The target is a DUF4920 domain-containing protein from the Bacteroidota/Chlorobiota group.

Target sequence: MRASLLFLILALPLLPACQPDSADPAPAVPADAPYDVFGAAITPDDAVPVQSVAAAPADYAGRTVKLEGTVTAVCQMSGCWLTLDAGDGTGVRIVMPRQDGDYVFTVPKDIAGRTVVVQGTLEETTLDAATQAHLARDAGAEADEADFEATPELQITADAVLVQRT

Starting minibinder: QIIRILIKILKKLMRILKRLKRRLLMLKIALKQLQQQMRRQQQQSSSSQQQQQQRRRQQLKKRIKETMMKIKIVKIMIRIVKKMIKKAQ

A model of the two together, with the target as the first chain:
């Protein structure tokens, strides 16, 4: 039998010229990356991207979630909340837990742009105009409640926050 | 009947405008805090981290520009609908 050849059977009627870009979640934070720990001791393993939670909040509502994201804003008064980038300027708010009127822990005020891992309970809430103006002022903006209307917001009350070191 | 439909459209456009303005404010806050972080930590960051922060900054600037464009378009649509309501009265 001659192996010469070899018929080249070029039978690809489909060209993958227009495969959509992957919408895969951002990868979890590497396990060996150094973190500053706030709140409960958790590991960064198995965190889901915040974008996945924001895209399907009903799948996570009322549940404890562990998620990863990039910090967009932090409360400049005390580090009592932060927001994560969920795409297009939307966000998920991380609120530090209170006990007896005081925050159990807070985060550093200078972590905008850093990667964090957050574990906590997801809820959808409604922010009134006065609260939105207050939160914007806490973030360092000038804001008046006349600029806002009541709006839904995804919130996580944090059990823990891991802040990736630079 | 047409006026009722136009008023309903106007109310929806006004809500969209408020949401876009809120989004713009949040994006500007994010950009401001990121830029402050970049200035404070420029000497402590690796080249890879600086490049990543630059990409994030450019992404926020692009989102701000896109949001400002959407606001401009919605404001034009509101003006048109208000004129249509006046003409129908």
């Amino acid at each position: 039998m001659r192996a010469s050849l070899l018929f080249l059977i070029l039978a690809l009627p489909l060209l993958p010229a227009c495969q959509p870009d992957s919408a895969d979640p951002a990868p979890a934070v590497p396990a060996d990356a150094p973190y500053d720990v706030f709140g409960a001791a958790i590991t960064p393993d198995d965190a889901v991207p915040v974008q996945s939670v924001a895209a399907a909040p009903a799948d996570y509502a009322g549940r404890t979630v562990k998620l990863e994201g990039t910090v967009t804003a932090v409360c400049q008064m005390s580090g009592c909340w932060l927001t994560l980038d969920a795409g297009d300027g939307t966000g998920v708010r991380i609120v530090m837990p209170r006990q007896d009127g005081d925050y159990v822990f807070t985060v550093p005020k200078d972590i905008a742009g850093r990667t964090v891992v957050v574990q906590g309970t997801l809820e959808e809430t409604t922010l009134d105009a006065a609260t939105q103006a207050h939160l914007a002022r806490d973030a360092g903006a000038e804001a008046d409640e006349a600029d806002f209307e009541a709006t839904p917001e995804l919130q996580i009350t944090a059990d823990a926050v891991l802040v990736q070191r630079t | 009947q047409i006026i009722r439909i136009l008023i309903k459209i106007l109310k929806k456009l006004m809500r969209i405008l408020k949401r876009l303005k809120r989004r713009l404010l949040m994006l500007k806050i994010a950009l401001k805090q990121l830029q402050q972080q970049m200035r404070r930590q420029q000497q402590q960051s690796s080249s890879s981290q600086q490049q990543q922060q630059q990409r994030r900054r450019q992404q926020l600037k692009k989102r701000i520009k896109e949001t400002m464009m959407k606001i401009k378009i919605v404001k034009i649509m509101i003006r048109i609908v208000k004129k249509m309501i006046k003409k129908a009265q």

All structures and binding effects described here come from computed predictions, and none has been measured.

## Step 1: Lys18Met

What happens when Lys18Met replaces a lysine in the binder's first helix?

Prediction: Binding is much weaker. Lys18 packs against the target's Glu149, whereas the methionine variant cannot be placed reliably on the target. The positive charge may matter beside this acidic loop. The starting design remains the incumbent, the best design so far.

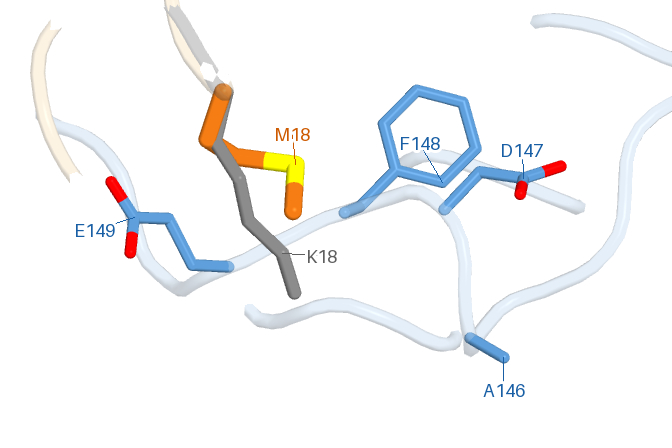
Lys18Met is overlaid on the earlier pose near target Ala146, Asp147, Phe148 and Glu149, with the old side chain gray, the new one orange and target residues blue. Throughout, dashed lines are the polar contacts of just the one model drawn; the discussion ignores those that don't recur across predictions.

## Step 2: Gln37Asn

How does Gln37Asn, which shortens an amide side chain in the first helix, affect binding?

Prediction: Binding is stronger. Gln37 packs on the target's Asp110 and hydrogen-bonds to its backbone. Asparagine keeps these contacts and also bonds to the backbone of target Ala112, suggesting that the shorter amide fits this loop better. Elsewhere, binder Gln41 gains a hydrogen bond to the Asp110 backbone, while binder Arg22 loses a salt bridge with target Glu153. This variant becomes the incumbent.

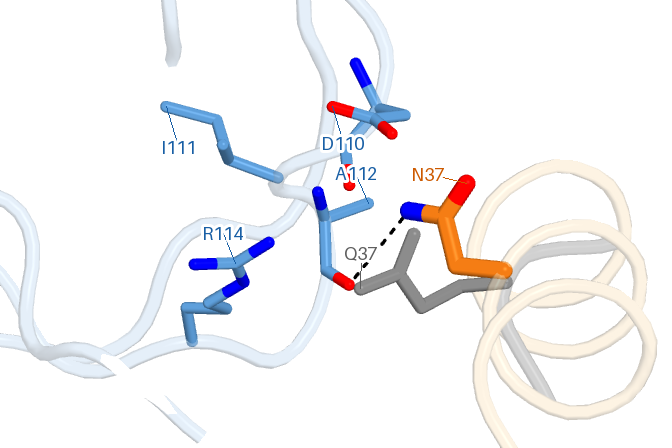
Gln37Asn is shown with target Asp110, Ile111, Ala112 and Arg114.

## Step 3: Ser48Arg

What comes of adding a long, charged side chain to the second helix with Ser48Arg?

Prediction: Binding is about the same. Neither serine nor arginine makes lasting contact with the target, so the new charge appears to have no partner. The incumbent stays.

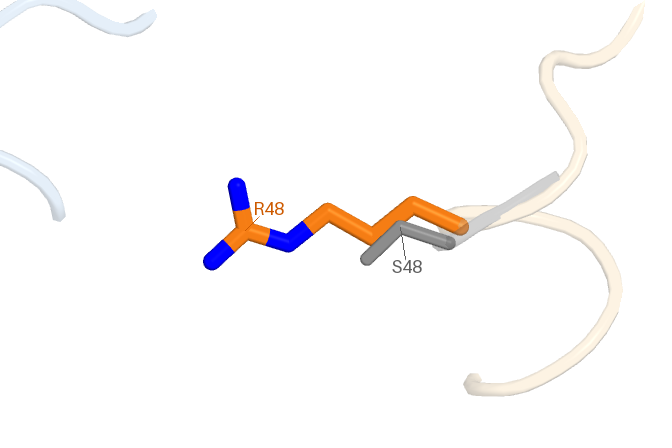
Ser48Arg is shown with the old binder overlaid on the new pose and no target residue close enough to draw.

## Step 4: Ser45Ala

Does removing a hydroxyl from a binder loop with Ser45Ala matter?

Prediction: The replacement is harmless. Ser45 only grazes the target's Thr166, and alanine has no stable contact. Such a faint touch probably contributes little. The incumbent is retained.

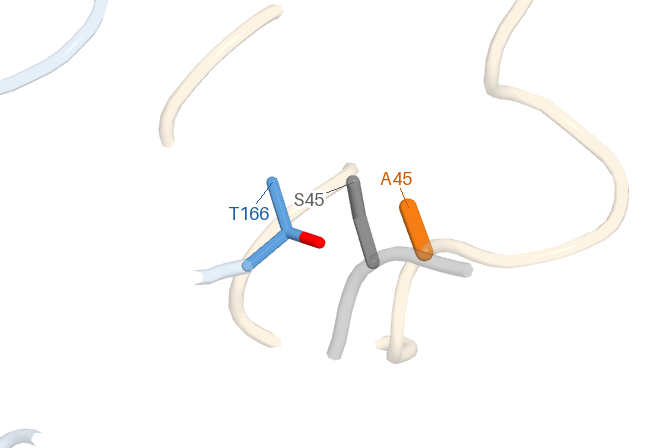
Ser45Ala is shown beside target Thr166.

## Step 5: Arg22Lys

What does Arg22Lys do by exchanging one positive side chain for another in the first helix?

Prediction: Binding hardly changes. Like arginine, lysine hydrogen-bonds to the target's Gln132 and packs on its Phe148. Arginine's close approach to the similarly charged target Arg93 disappears, but this brings no evident benefit. The incumbent keeps Arg22.

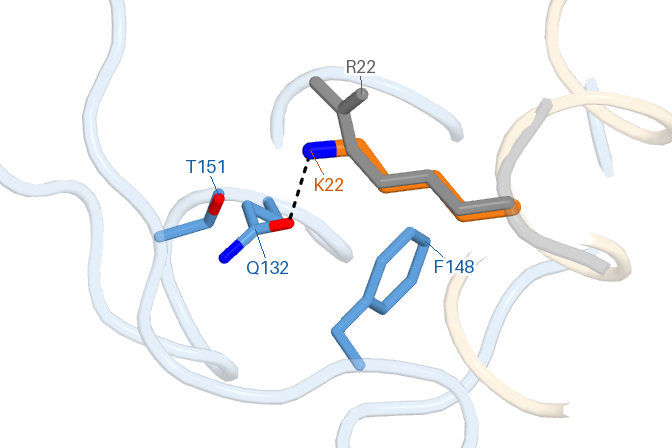
Arg22Lys is shown near target Gln132, Phe148 and Thr151, with the old binder overlaid on the new pose.

## Step 6: Arg23His

How does the binder respond to Arg23His, one position along the same helix?

Prediction: Binding is weaker. Arg23 just brushes the target's Gly89. Histidine packs against and hydrogen-bonds to both target Asp21 and Gly89, the latter through its backbone, but the binder shifts position. Binder Arg63 gains a salt bridge with Asp21 and binder Val81 packs on target Leu8, while binder Gln41 loses its bond to the target's Asp110 backbone. The new contacts seem not to compensate for disturbing the original fit, and the incumbent stands.

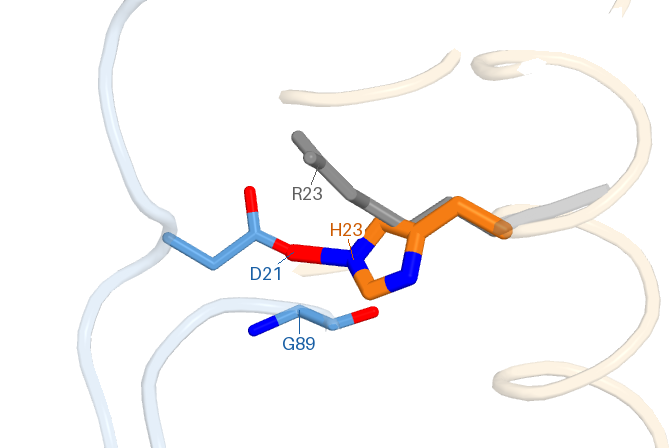
Arg23His is shown near target Asp21 and Gly89, with the old binder overlaid on the new pose.

## Step 7: Ser48Val

What is the effect of Ser48Val, which puts a branched, nonpolar side chain in the second helix?

Prediction: The effect is neutral. Valine, like serine and arginine here, has no persistent target contact. Binder Arg56 loses a hydrogen bond to target Thr70 at no apparent cost. The incumbent is unchanged.

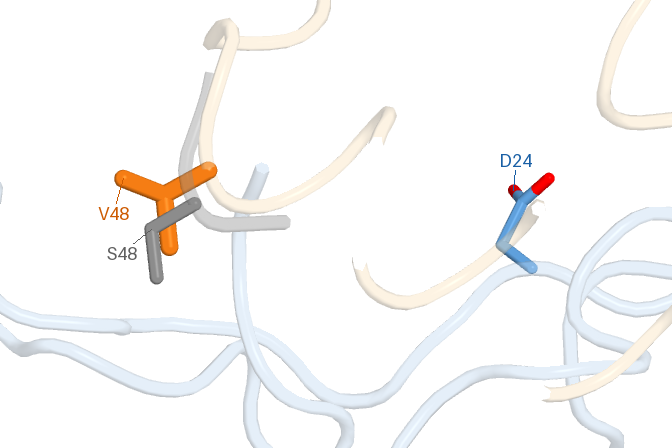
Ser48Val is shown with target Asp24.

## Step 8: Leu27Asn

What follows when Leu27Asn makes a nonpolar position in the first helix polar?

Prediction: The replacement is helpful. Neither side chain engages the target steadily, so direct contacts do not explain the gain. On the second helix, binder Arg56 trades hydrogen bonds to target Thr70 and the Gly113 backbone for a salt bridge with target Asp85. A subtle change in how the helices sit could be responsible. Asn27 joins Asn37 in the new incumbent.

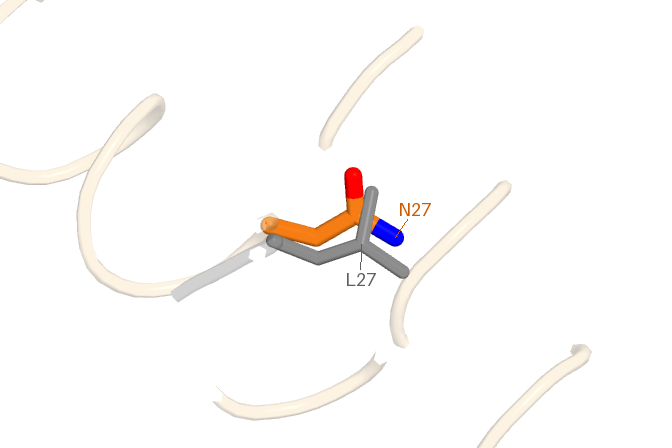
Leu27Asn is shown with no target residue close enough to draw.

## Step 9: Arg15Lys

Does Arg15Lys, early in the first helix, alter binding?

Prediction: Binding stays much as it was. Both side chains are positive and make only glancing contact with the target's Glu149, so they appear interchangeable at this edge of the interface. The incumbent keeps Arg15.

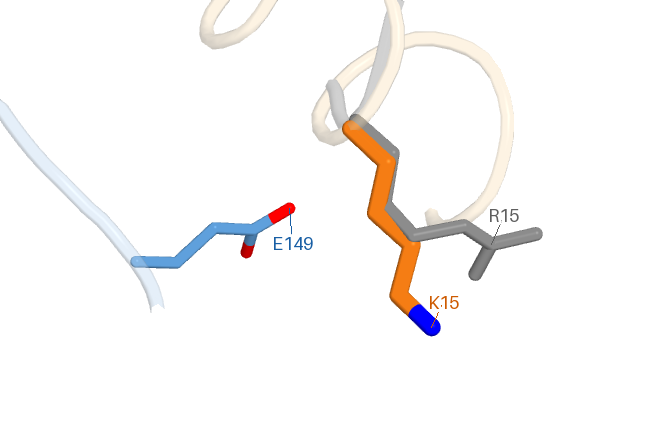
Arg15Lys is shown beside target Glu149.

## Step 10: Arg22Thr

What happens when Arg22Thr removes both length and charge from position 22?

Prediction: The replacement is harmless. In the incumbent, Arg22 packs on the target's Phe148, and threonine does the same. Arginine, lysine and threonine all maintain this contact, which suggests that a positive charge is dispensable here. The incumbent carries on unchanged.

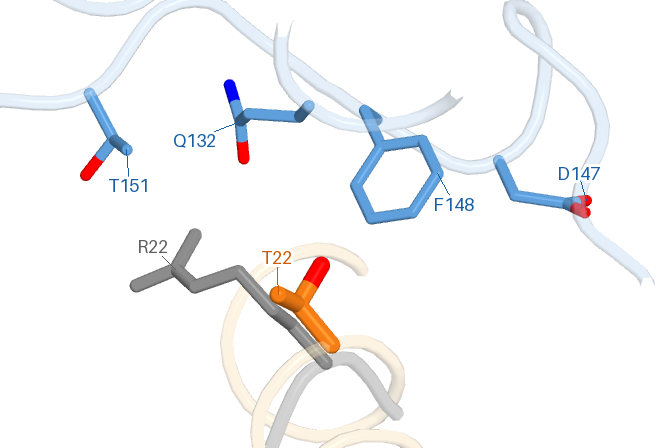
Arg22Thr is shown with target Gln132, Asp147, Phe148 and Thr151.

## Step 11: Arg56Tyr

How does the design fare when Arg56Tyr brings an aromatic ring to the second helix?

Prediction: Binding is stronger. Arg56 packs on the target's Thr70 and Asp85 and forms a salt bridge with the latter. Tyrosine gives up that bridge and packs on Thr70 and target Gly113. Binder Gln44 also gains a backbone hydrogen bond to target Thr166. A flat ring may cover these small strand residues well enough to outweigh a charge pair that must compete with water. Tyr56 is carried into the incumbent.

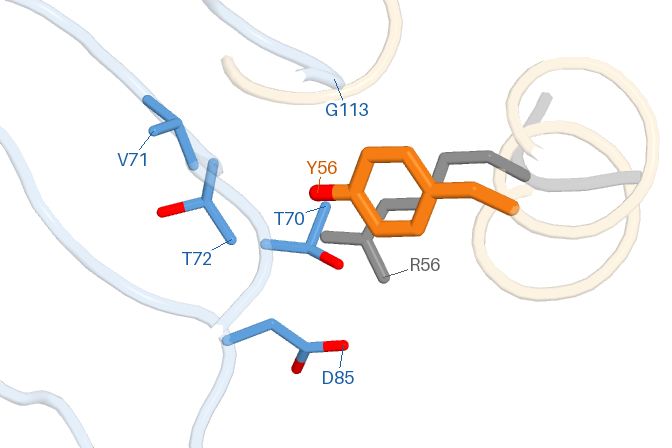
Arg56Tyr is shown with target Thr70, Val71, Thr72, Asp85 and Gly113.

## Step 12: Leu25Trp

What does Leu25Trp achieve by enlarging a nonpolar side chain in the first helix?

Prediction: The replacement is harmful. Leu25 packs on the target's Phe148, and tryptophan extends this to target Ala136, Ala141 and Ala143. Binder Tyr56 gains a hydrogen bond to target Asp85, but binder Ile29 loses its packing on Ala136. The bulky ring may crowd a patch that leucine and isoleucine already fill well. The incumbent keeps Leu25.

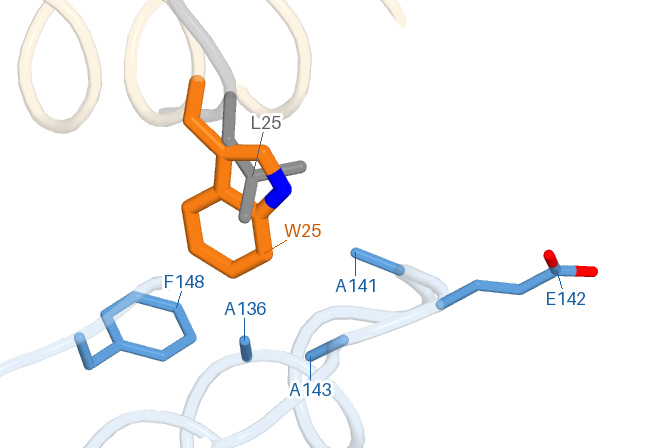
Leu25Trp is shown with target Ala136, Ala141, Glu142, Ala143 and Phe148.

## Step 13: Ala30Glu

What results from placing an acidic side chain in the first helix with Ala30Glu?

Prediction: Binding is far weaker. Ala30 packs on Thr72 in a target strand, while the glutamate variant has no dependable bound arrangement. There is probably too little room for a longer side chain, and burying its charge would add to the cost. The incumbent stays.

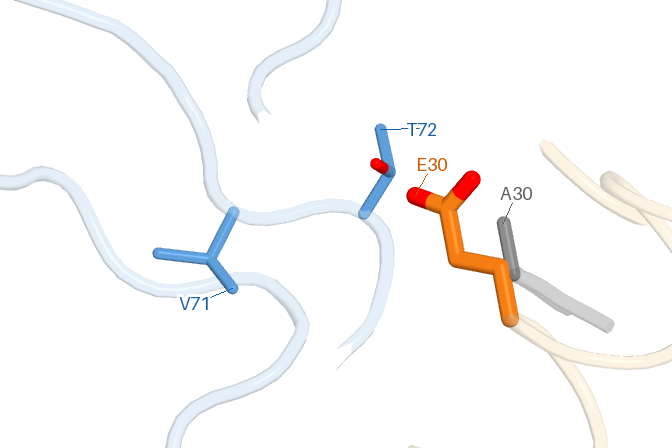
Ala30Glu is shown with target Val71 and Thr72.

## Step 14: Arg40Ile

Does swapping charge for a nonpolar side chain late in the first helix with Arg40Ile make a difference?

Prediction: Binding is essentially unchanged. Neither arginine nor isoleucine holds a contact with the target, which likely explains the tolerance. The incumbent retains Arg40.

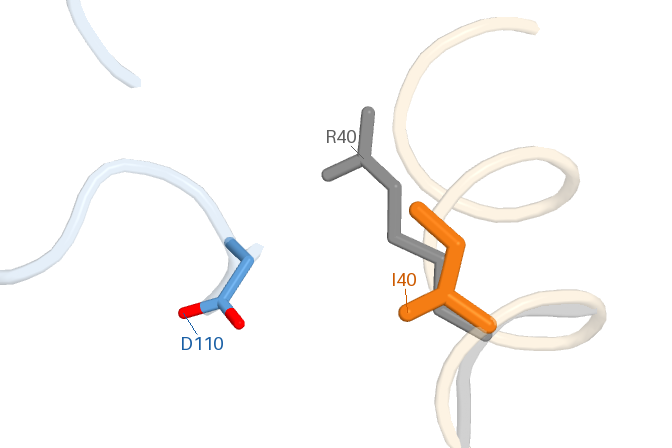
Arg40Ile is shown near target Asp110.

## Step 15: Gln52Arg

What does Gln52Arg do by adding a positive charge to the second helix?

Prediction: The replacement is neutral. Gln52 lightly touches the target's Thr70 and Gly113, whereas arginine hydrogen-bonds to target Gln164. Packing is gained by binder Arg15 on target Glu149 and by binder Tyr56 on target Thr72 and Asp85. It is lost between binder Lys18, Arg23 and Gln49 and target Glu149, Gly89 and Thr166, respectively. These changes may cancel out, and the incumbent stands.

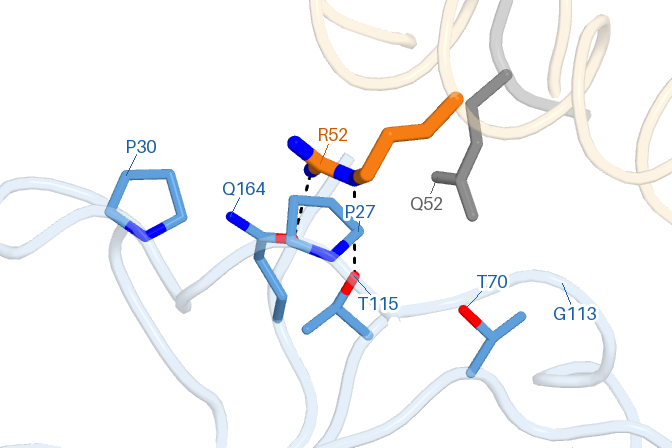
Gln52Arg is shown with target Pro27, Pro30, Thr70, Gly113, Thr115 and Gln164.

## What the target wants

The best design carries Leu27Asn + Gln37Asn + Arg56Tyr. Its predicted binding is much stronger than the starting design's, and its interface is modelled with confidence.

Final sequence: QIIRILIKILKKLMRILKRLKRRLLMNKIALKQLQQNMRRQQQQSSSSQQQQQQRYRQQLKKRIKETMMKIKIVKIMIRIVKKMIKKAQ

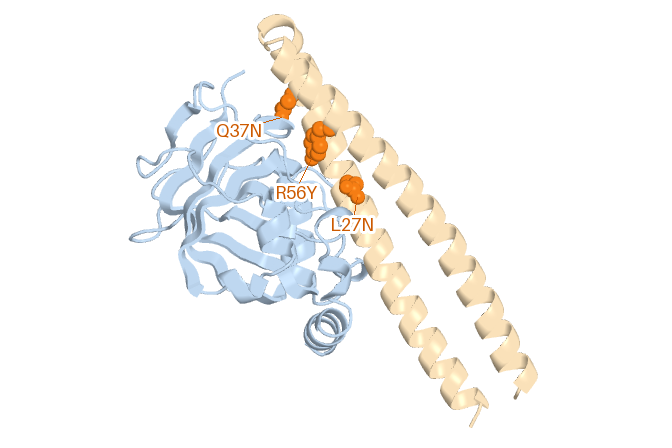
The final complex is shown with the target pale blue, the binder pale orange and the side chains that differ from the start as orange spheres.

Along the binder's first helix, the predictions favor lysine at 18 beside the target's Asp147 and Glu149, and arginine at 23, which in the final model forms a salt bridge with target Asp88. They favor moderate nonpolar bulk at 25 against target Phe148, little alanine at 30 against target Thr72, and a short amide at 37 to meet the target backbone at Asp110 and Ala112. Asparagine is preferred to leucine at 27, apparently indirectly.

On the second helix, tyrosine at 56 is favored over the target's Thr70 and Gly113. Several untested binder residues also support the modelled interface: Ile29 packs on a patch of target alanines, Gln33 bonds to the backbone of target Val74 and Ala139, and Arg63 and Lys70 pair with target Asp85 and Asp88.

Binder positions 15, 22, 40, 45, 48 and 52 tolerate the replacements tried. The predictions argue against methionine at 18, a bulky ring at 25, a long acidic side chain at 30, and histidine at 23, whose extra contacts come with a displaced binder.